# Side-chain swaps in a nanobody against a Bacteroidota TonB-dependent receptor

A glutamate in a surface loop marks one end of this site on a Bacteroidota TonB-dependent receptor, shown here as what may be a single domain. All structures and binding outcomes below come from prediction, not measurement.

Target sequence: MKRILFSMALIFFVFTGFTKNENEKSDVAADNKLAVVDLSGIITDEKTGELLVGVEVCLKGTEQKTYTDFDGRFSFKNVKKGNYDIVSSYISYEKQLVKNVQADQTKNQLEIKLQASN

Starting nanobody: QVQLVESGGGLVQAGGSLRLSCAASGYDSNFYEMGWFRQAPGKEREGVAAMDSSGLIILYADSVKGRFTISRDKGKNTVYLQMDSLKPEDTATYYCAADSEWRSLSDFEQWGQGTQVTVSS

In silico complex, binder last:
Amino acid sequence: MKRILFSMALIFFVFTGFTKNENEKSDVAADNKLAVVDLSGIITDEKTGELLVGVEVCLKGTEQKTYTDFDGRFSFKNVKKGNYDIVSSYISYEKQLVKNVQADQTKNQLEIKLQASN
Amino acid sequence: QVQLVESGGGLVQAGGSLRLSCAASGYDSNFYEMGWFRQAPGKEREGVAAMDSSGLIILYADSVKGRFTISRDKGKNTVYLQMDSLKPEDTATYYCAADSEWRSLSDFEQWGQGTQVTVSS
């Protein structure tokens, strides 16, 4: 019994210690001293509150685009600090533009509500 | 002259709830964004939540997501902050703020006088 716990703890550490993290930066072009942030949020139906999956989300002024996951969440990683417009597009919904999103804080959570097209 | 008036603050035990209200009065109060900020003694003021005039664009500080909900009355210049699962670290003076532009919890043009929220352990 105790030996199994050891193995699980070891496996856990190996994966969490992933952190080797950090490697990453992959090479980085971006300077480690540049203040980059992540931008994230969720997208819901305005009337029902239902999480919307597969919504296309574009970070204007960059080439970055992503899609909401099964929890209705989107994320843009390693965004340089600055102000951005975000456009959300989904079939049968009006496009939603969020202007002047300031990528200059370390922890923000957007909620974007989409209105169904009539 | 626009005036922002907060209400609903008070003393509550940890795990409890409070609902703050902010009414904008006077003149043509066509704010694009309204939001809530807070400041604890000895700390810098920080943004808590904001909402645009349509109610479709909402921003939360990570520290309050899932516990706090910003909302507004349709057709009124009143915003609310429902605060659930309150923690002692939520103790602060809470300020309502409004701006004619979207500020993403940045510096706002208009500010209320603040209402105290104290969460006891």

Numbering is sequential along each chain, with no antibody scheme applied. The glutamate is target E46. Nearby, the binder's CDR2 and adjoining framework form backbone hydrogen bonds with target Q109, E111 and K113, pairing strand against strand, while CDR3 reaches target N100 and Q102. Each step swaps binder residues in the best design so far and is compared with it.

## Step 1: L56→K and S106→Y

Binder L56 lies against target E46, K113 and Q115, and binder S106 hydrogen-bonds to target Q102. In our computational screen, the pair is predicted to weaken binding greatly. No reliable pose emerges, so the effects of the new charge and the bulky ring cannot be separated.

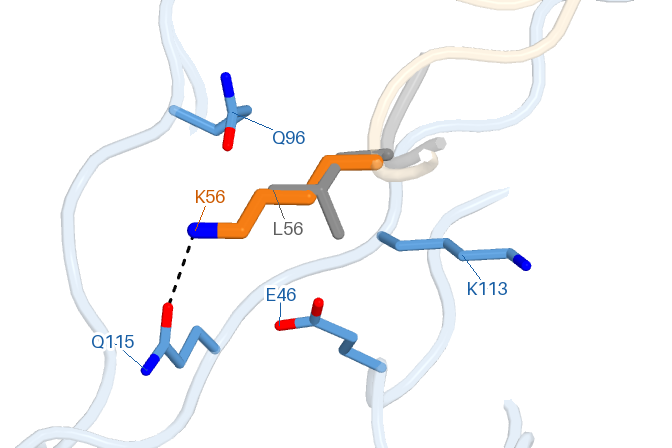
L56→K near target E46, Q96, K113 and Q115, with the old side chain gray, the new one orange and target residues blue. Throughout, dashed lines are the polar contacts of just the one model drawn; the description keeps to bonds found in a majority of the models.

## Step 2: L59→N

Binder L59, in CDR2, rests on target N108 and L110. The swap is a large predicted loss for binding. The model cannot place the variant with confidence, probably because a polar amide is a poor partner for the target's leucine.

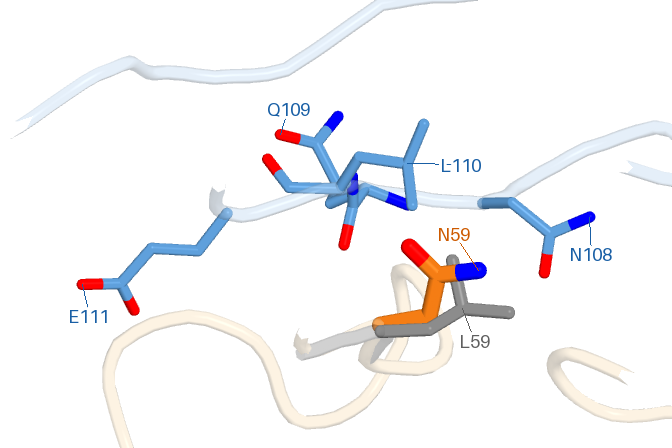
L59→N overlaid on the earlier pose, near target N108, Q109, L110 and E111.

## Step 3: L56→R and I57→V

Binder L56 touches target E46, K113 and Q115, while I57 contacts target Q96 and V98. The modelled variant is probably a better binder and is carried forward.

In a shifted pose, R56 forms a salt bridge with E46 and a hydrogen bond with Q96, retaining the packing and backbone bond with K113. V57 touches only V98, and binder I58 loses its packing against target E111. Charge pairing plausibly helps, but neither swap is tested alone.

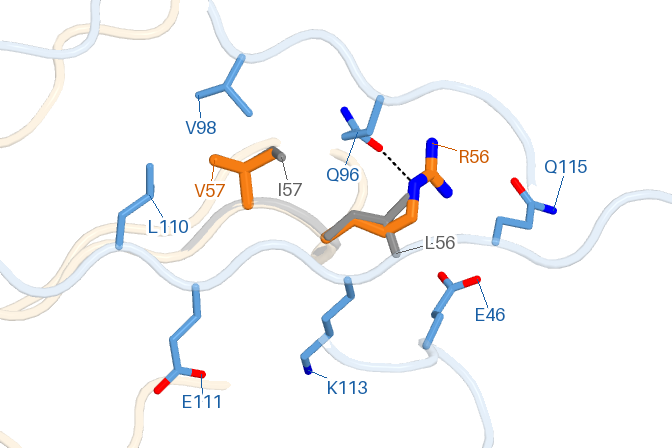
L56→R and I57→V, with the old binder overlaid on the new pose, near target E46, Q96, V98 and K113.

## Step 4: I58→L and D107→R

Binder I58 bonds through its backbone to target E111 and leans on K113, while binder D107, in CDR3, grazes target R3. These swaps severely compromise predicted affinity. No dependable pose remains. Altered branching on the paired strand or a positive charge near R3 could contribute.

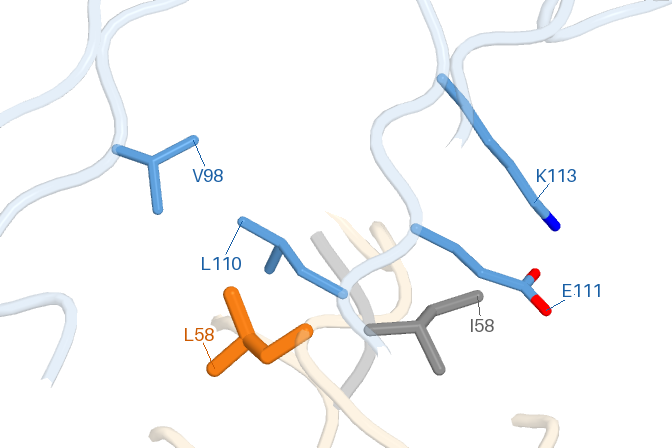
I58→L overlaid on the earlier pose, near target V98, L110, E111 and K113.

## Step 5: L59→I and R103→T

Binder L59 contacts target N108 and L110, and binder R103 brushes target R3 and N100. As a result of these swaps, predicted affinity decreases.

I59 keeps both partners, and T103 skims target K99 and N100. The pose moves, and binder I58 now rests on E111 instead of K113. These modest changes do not clearly explain the decline.

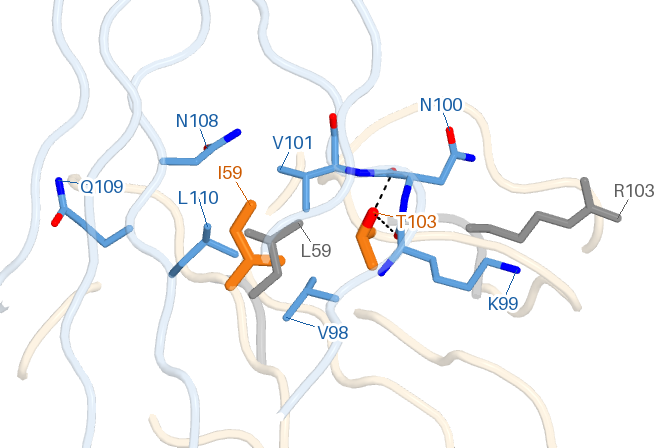
L59→I and R103→T near target K99, N100, N108 and L110.

## Step 6: L105→A and D107→N

In CDR3, binder L105 lightly touches target N108, and D107 grazes target R3. Our screen predicts much weaker binding. The complex has no convincing pose, which such faint contacts do not explain, though either residue might support the loop's shape.

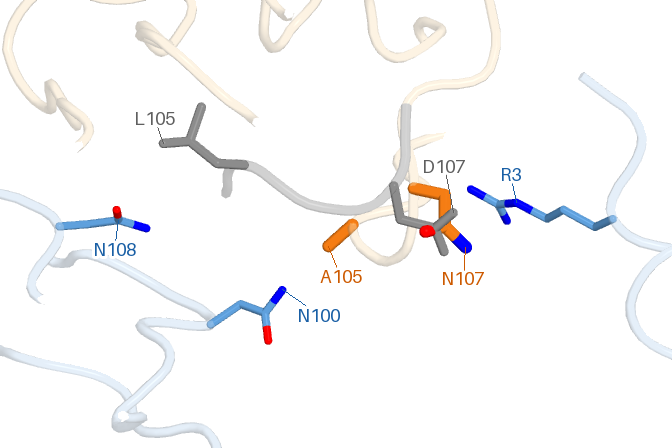
L105→A and D107→N overlaid on the earlier pose, near target R3, N100 and N108.

## Step 7: L59→A

Binder L59 covers target N108 and L110. Alanine here is a major loss for computed binding. No trustworthy pose is found. Together with the asparagine result, this suggests that the position needs both bulk and nonpolar character.

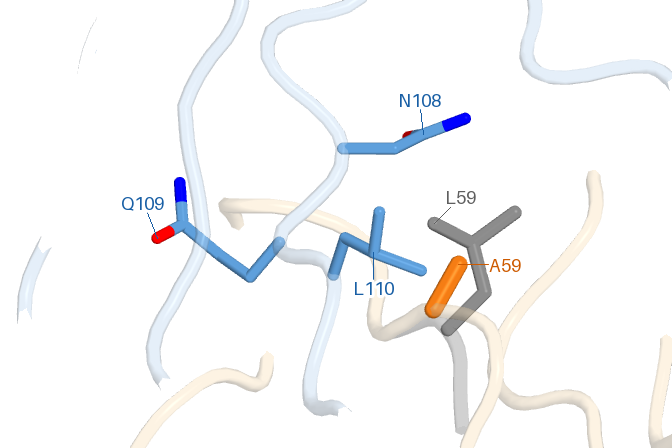
L59→A overlaid on the earlier pose, near target N108, Q109 and L110.

## Step 8: R56→Q and S104→T

Binder R56 engages target E46, Q96 and K113, while binder S104 hydrogen-bonds to the backbone of target N100. The variant is probably a far worse binder, according to the model. Its placement is uncertain. Glutamine cannot form the salt bridge, and threonine's extra methyl may also disturb CDR3.

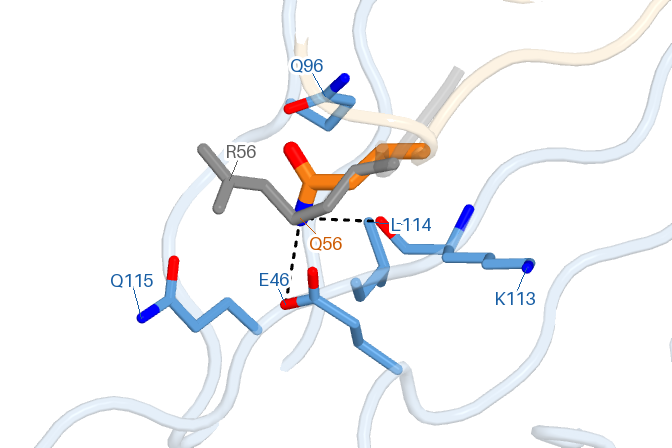
R56→Q near target E46, Q96, K113 and Q115.

## Step 9: R56→K and I58→P

Binder R56 pairs with target E46, and I58 shares a backbone bond with target E111. The double swap sharply compromises predicted affinity. No reliable pose results. Lysine preserves the charge but has less reach, while proline lacks a backbone NH and may disrupt strand pairing.

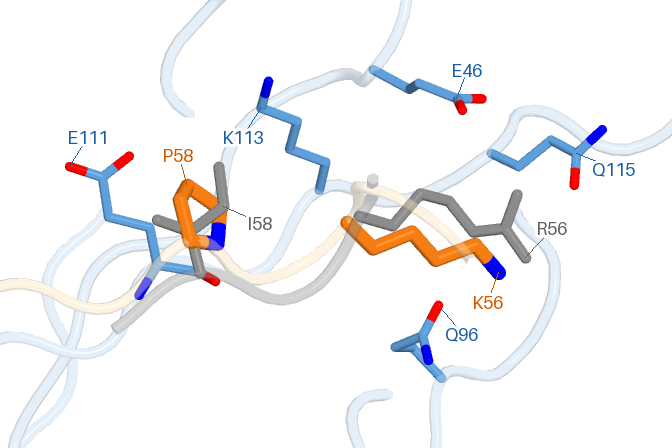
R56→K and I58→P overlaid on the earlier pose, near target E46, Q96, E111 and K113.

## Step 10: D28→N and S104→G

Binder D28, in CDR1, has no persistent target contact, whereas S104 bonds to the backbone of target N100. With these swaps, predicted affinity increases, and both are kept.

The pose shifts, and neither new residue steadily touches the target, so the contacts do not explain the gain. Glycine might let CDR3 settle differently, but its effect is not isolated.

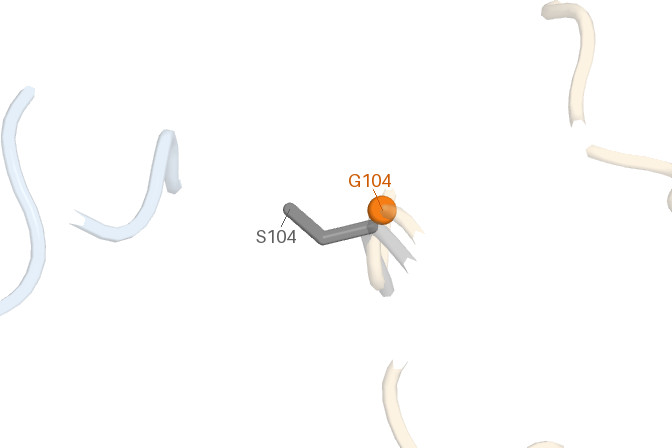
S104→G, with the old binder overlaid on the new pose and no target residue close enough to draw.

## Step 11: G55→S and I58→E

Binder G55 skims target K113, while I58 rests on K113 and bonds to the backbone of E111. The screen predicts that these swaps weaken binding considerably. The model finds no dependable pose. Glutamate may be repelled by E111, and serine may restrict a backbone shape that glycine allows.

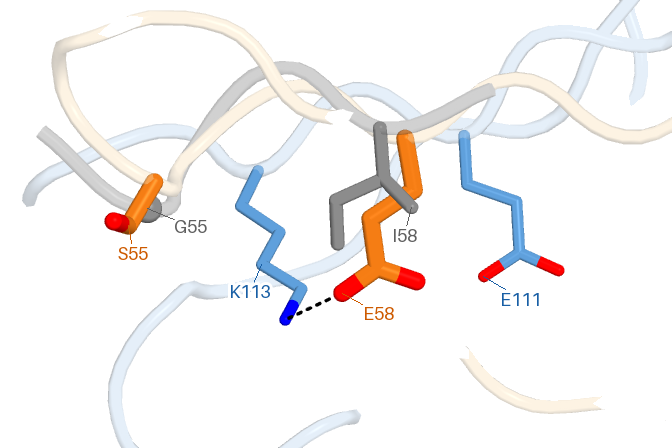
G55→S and I58→E near target E111 and K113.

## Step 12: R56→S and W102→F

Binder R56 contacts target E46 and K113, and now hydrogen-bonds to Q115. Binder W102 makes a backbone hydrogen bond with target N100. The pair is a large predicted loss for binding. No pose is convincing. Serine gives up arginine's charge and reach, though the smaller aromatic ring may also matter.

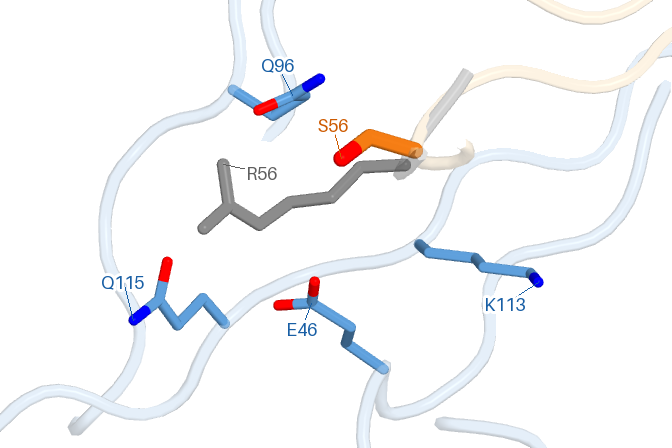
R56→S near target E46, Q96, K113 and Q115.

## Step 13: R56→Y and D107→I

Binder R56 holds the salt bridge to target E46, while binder D107 now has no lasting target contact. The prediction points to a much poorer binder. The variant cannot be placed confidently. Tyrosine offers bulk without positive charge, but an indirect effect of isoleucine on CDR3 remains possible.

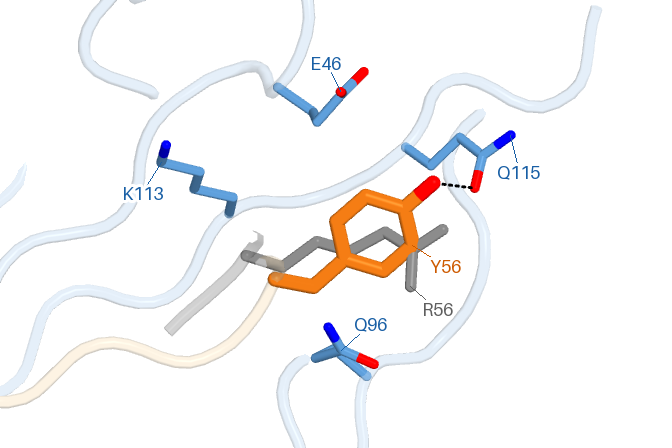
R56→Y near target E46, Q96, K113 and Q115.

## Step 14: E33→D

Binder E33, in CDR1, makes no steady contact with the target. The swap boosts predicted affinity and joins the best design so far. D33 keeps the charge on a shorter side chain and likewise lacks a target partner, so the contacts offer no explanation.

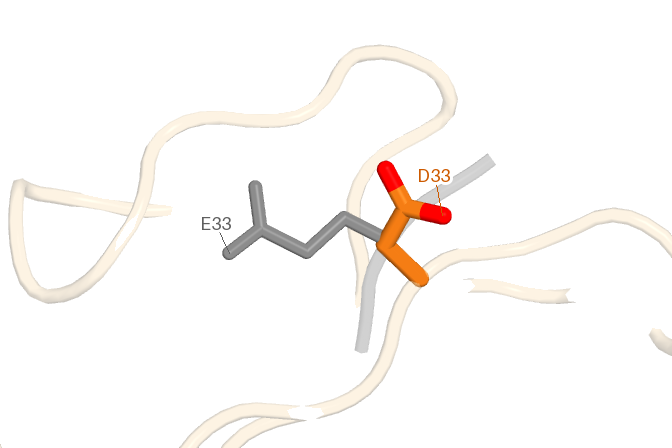
E33→D, with no target residue close enough to draw.

## Step 15: V57→T and W102→F

Binder V57 sits against target V98, while W102 both packs against target N100 and forms a backbone bond with it. After these swaps, computed affinity decreases steeply.

T57 retains V98 and adds a hydrogen bond to target Q96, but F102 only brushes target K99 and N100. The lost grip on N100 may outweigh the new bond, although a hydroxyl beside nonpolar V98 could also be costly.

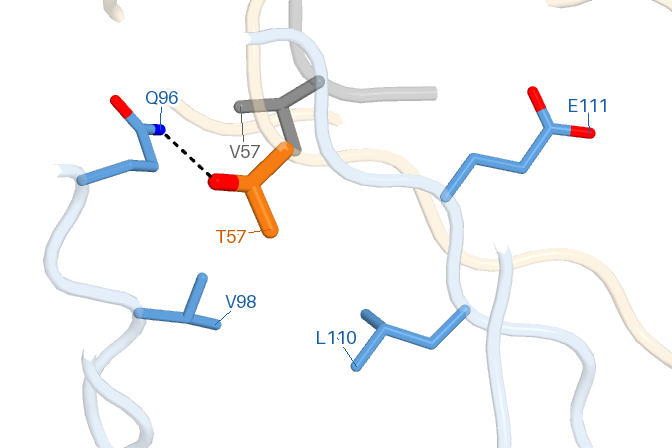
V57→T near target Q96, V98, L110 and E111.

## Step 16: I58→L

Binder I58 lies against target E111 and shares a backbone bond with it. In our screen, this swap alone is predicted to weaken binding greatly. No reliable pose survives. Since the two residues are isomers, shape is the likely cause: isoleucine's β-branching favors an extended strand.

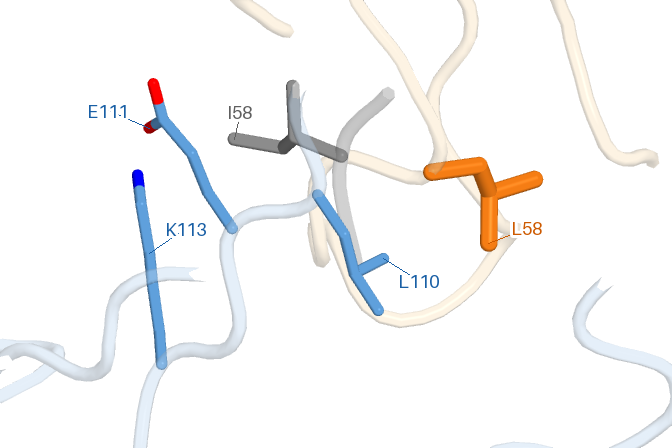
I58→L overlaid on the earlier pose, near target L110, E111 and K113.

## What this target wants from a binder

The best design comes from step 14 and carries D28→N, E33→D, L56→R, I57→V and S104→G. It is predicted to bind far better than the start, with a confidently modelled interface.

Final nanobody: QVQLVESGGGLVQAGGSLRLSCAASGYNSNFYDMGWFRQAPGKEREGVAAMDSSGRVILYADSVKGRFTISRDKGKNTVYLQMDSLKPEDTATYYCAADSEWRGLSDFEQWGQGTQVTVSS

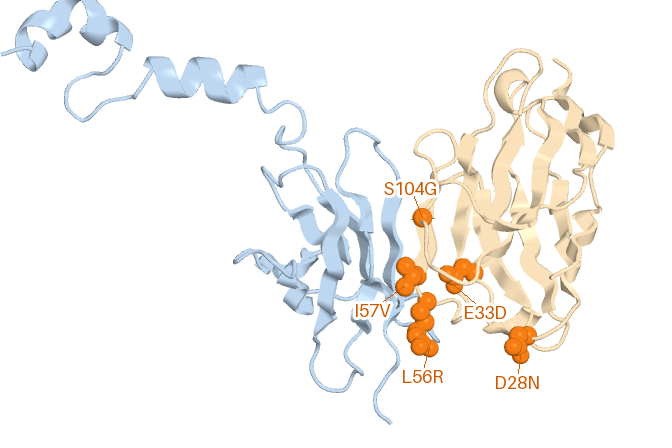
The final complex, with the target pale blue, the binder pale orange and side chains that differ from the start as orange spheres.

The predictions favor an intact strand pairing, with binder R56, I58 and Y60 bonded to the backbone of target K113, E111 and Q109. Along it, they favor arginine at 56 to reach target E46, valine at 57 against V98, isoleucine at 58, and leucine at 59 over L110. Binder D62 and K65 touch target K107 and Q109, with K65 near the like charge of target R73, but neither is varied.

In CDR3, the favored design keeps W102 against target N100, and binder R103 makes a backbone bond with target Q102. It also carries N28, D33 and G104, none of which steadily touches the target.

The clearest swaps to avoid are leucine at 58 and alanine or asparagine at 59, each predicted to be very costly alone. Replacing R56, W102 or D107 also fares poorly in the predictions, though always alongside a second swap.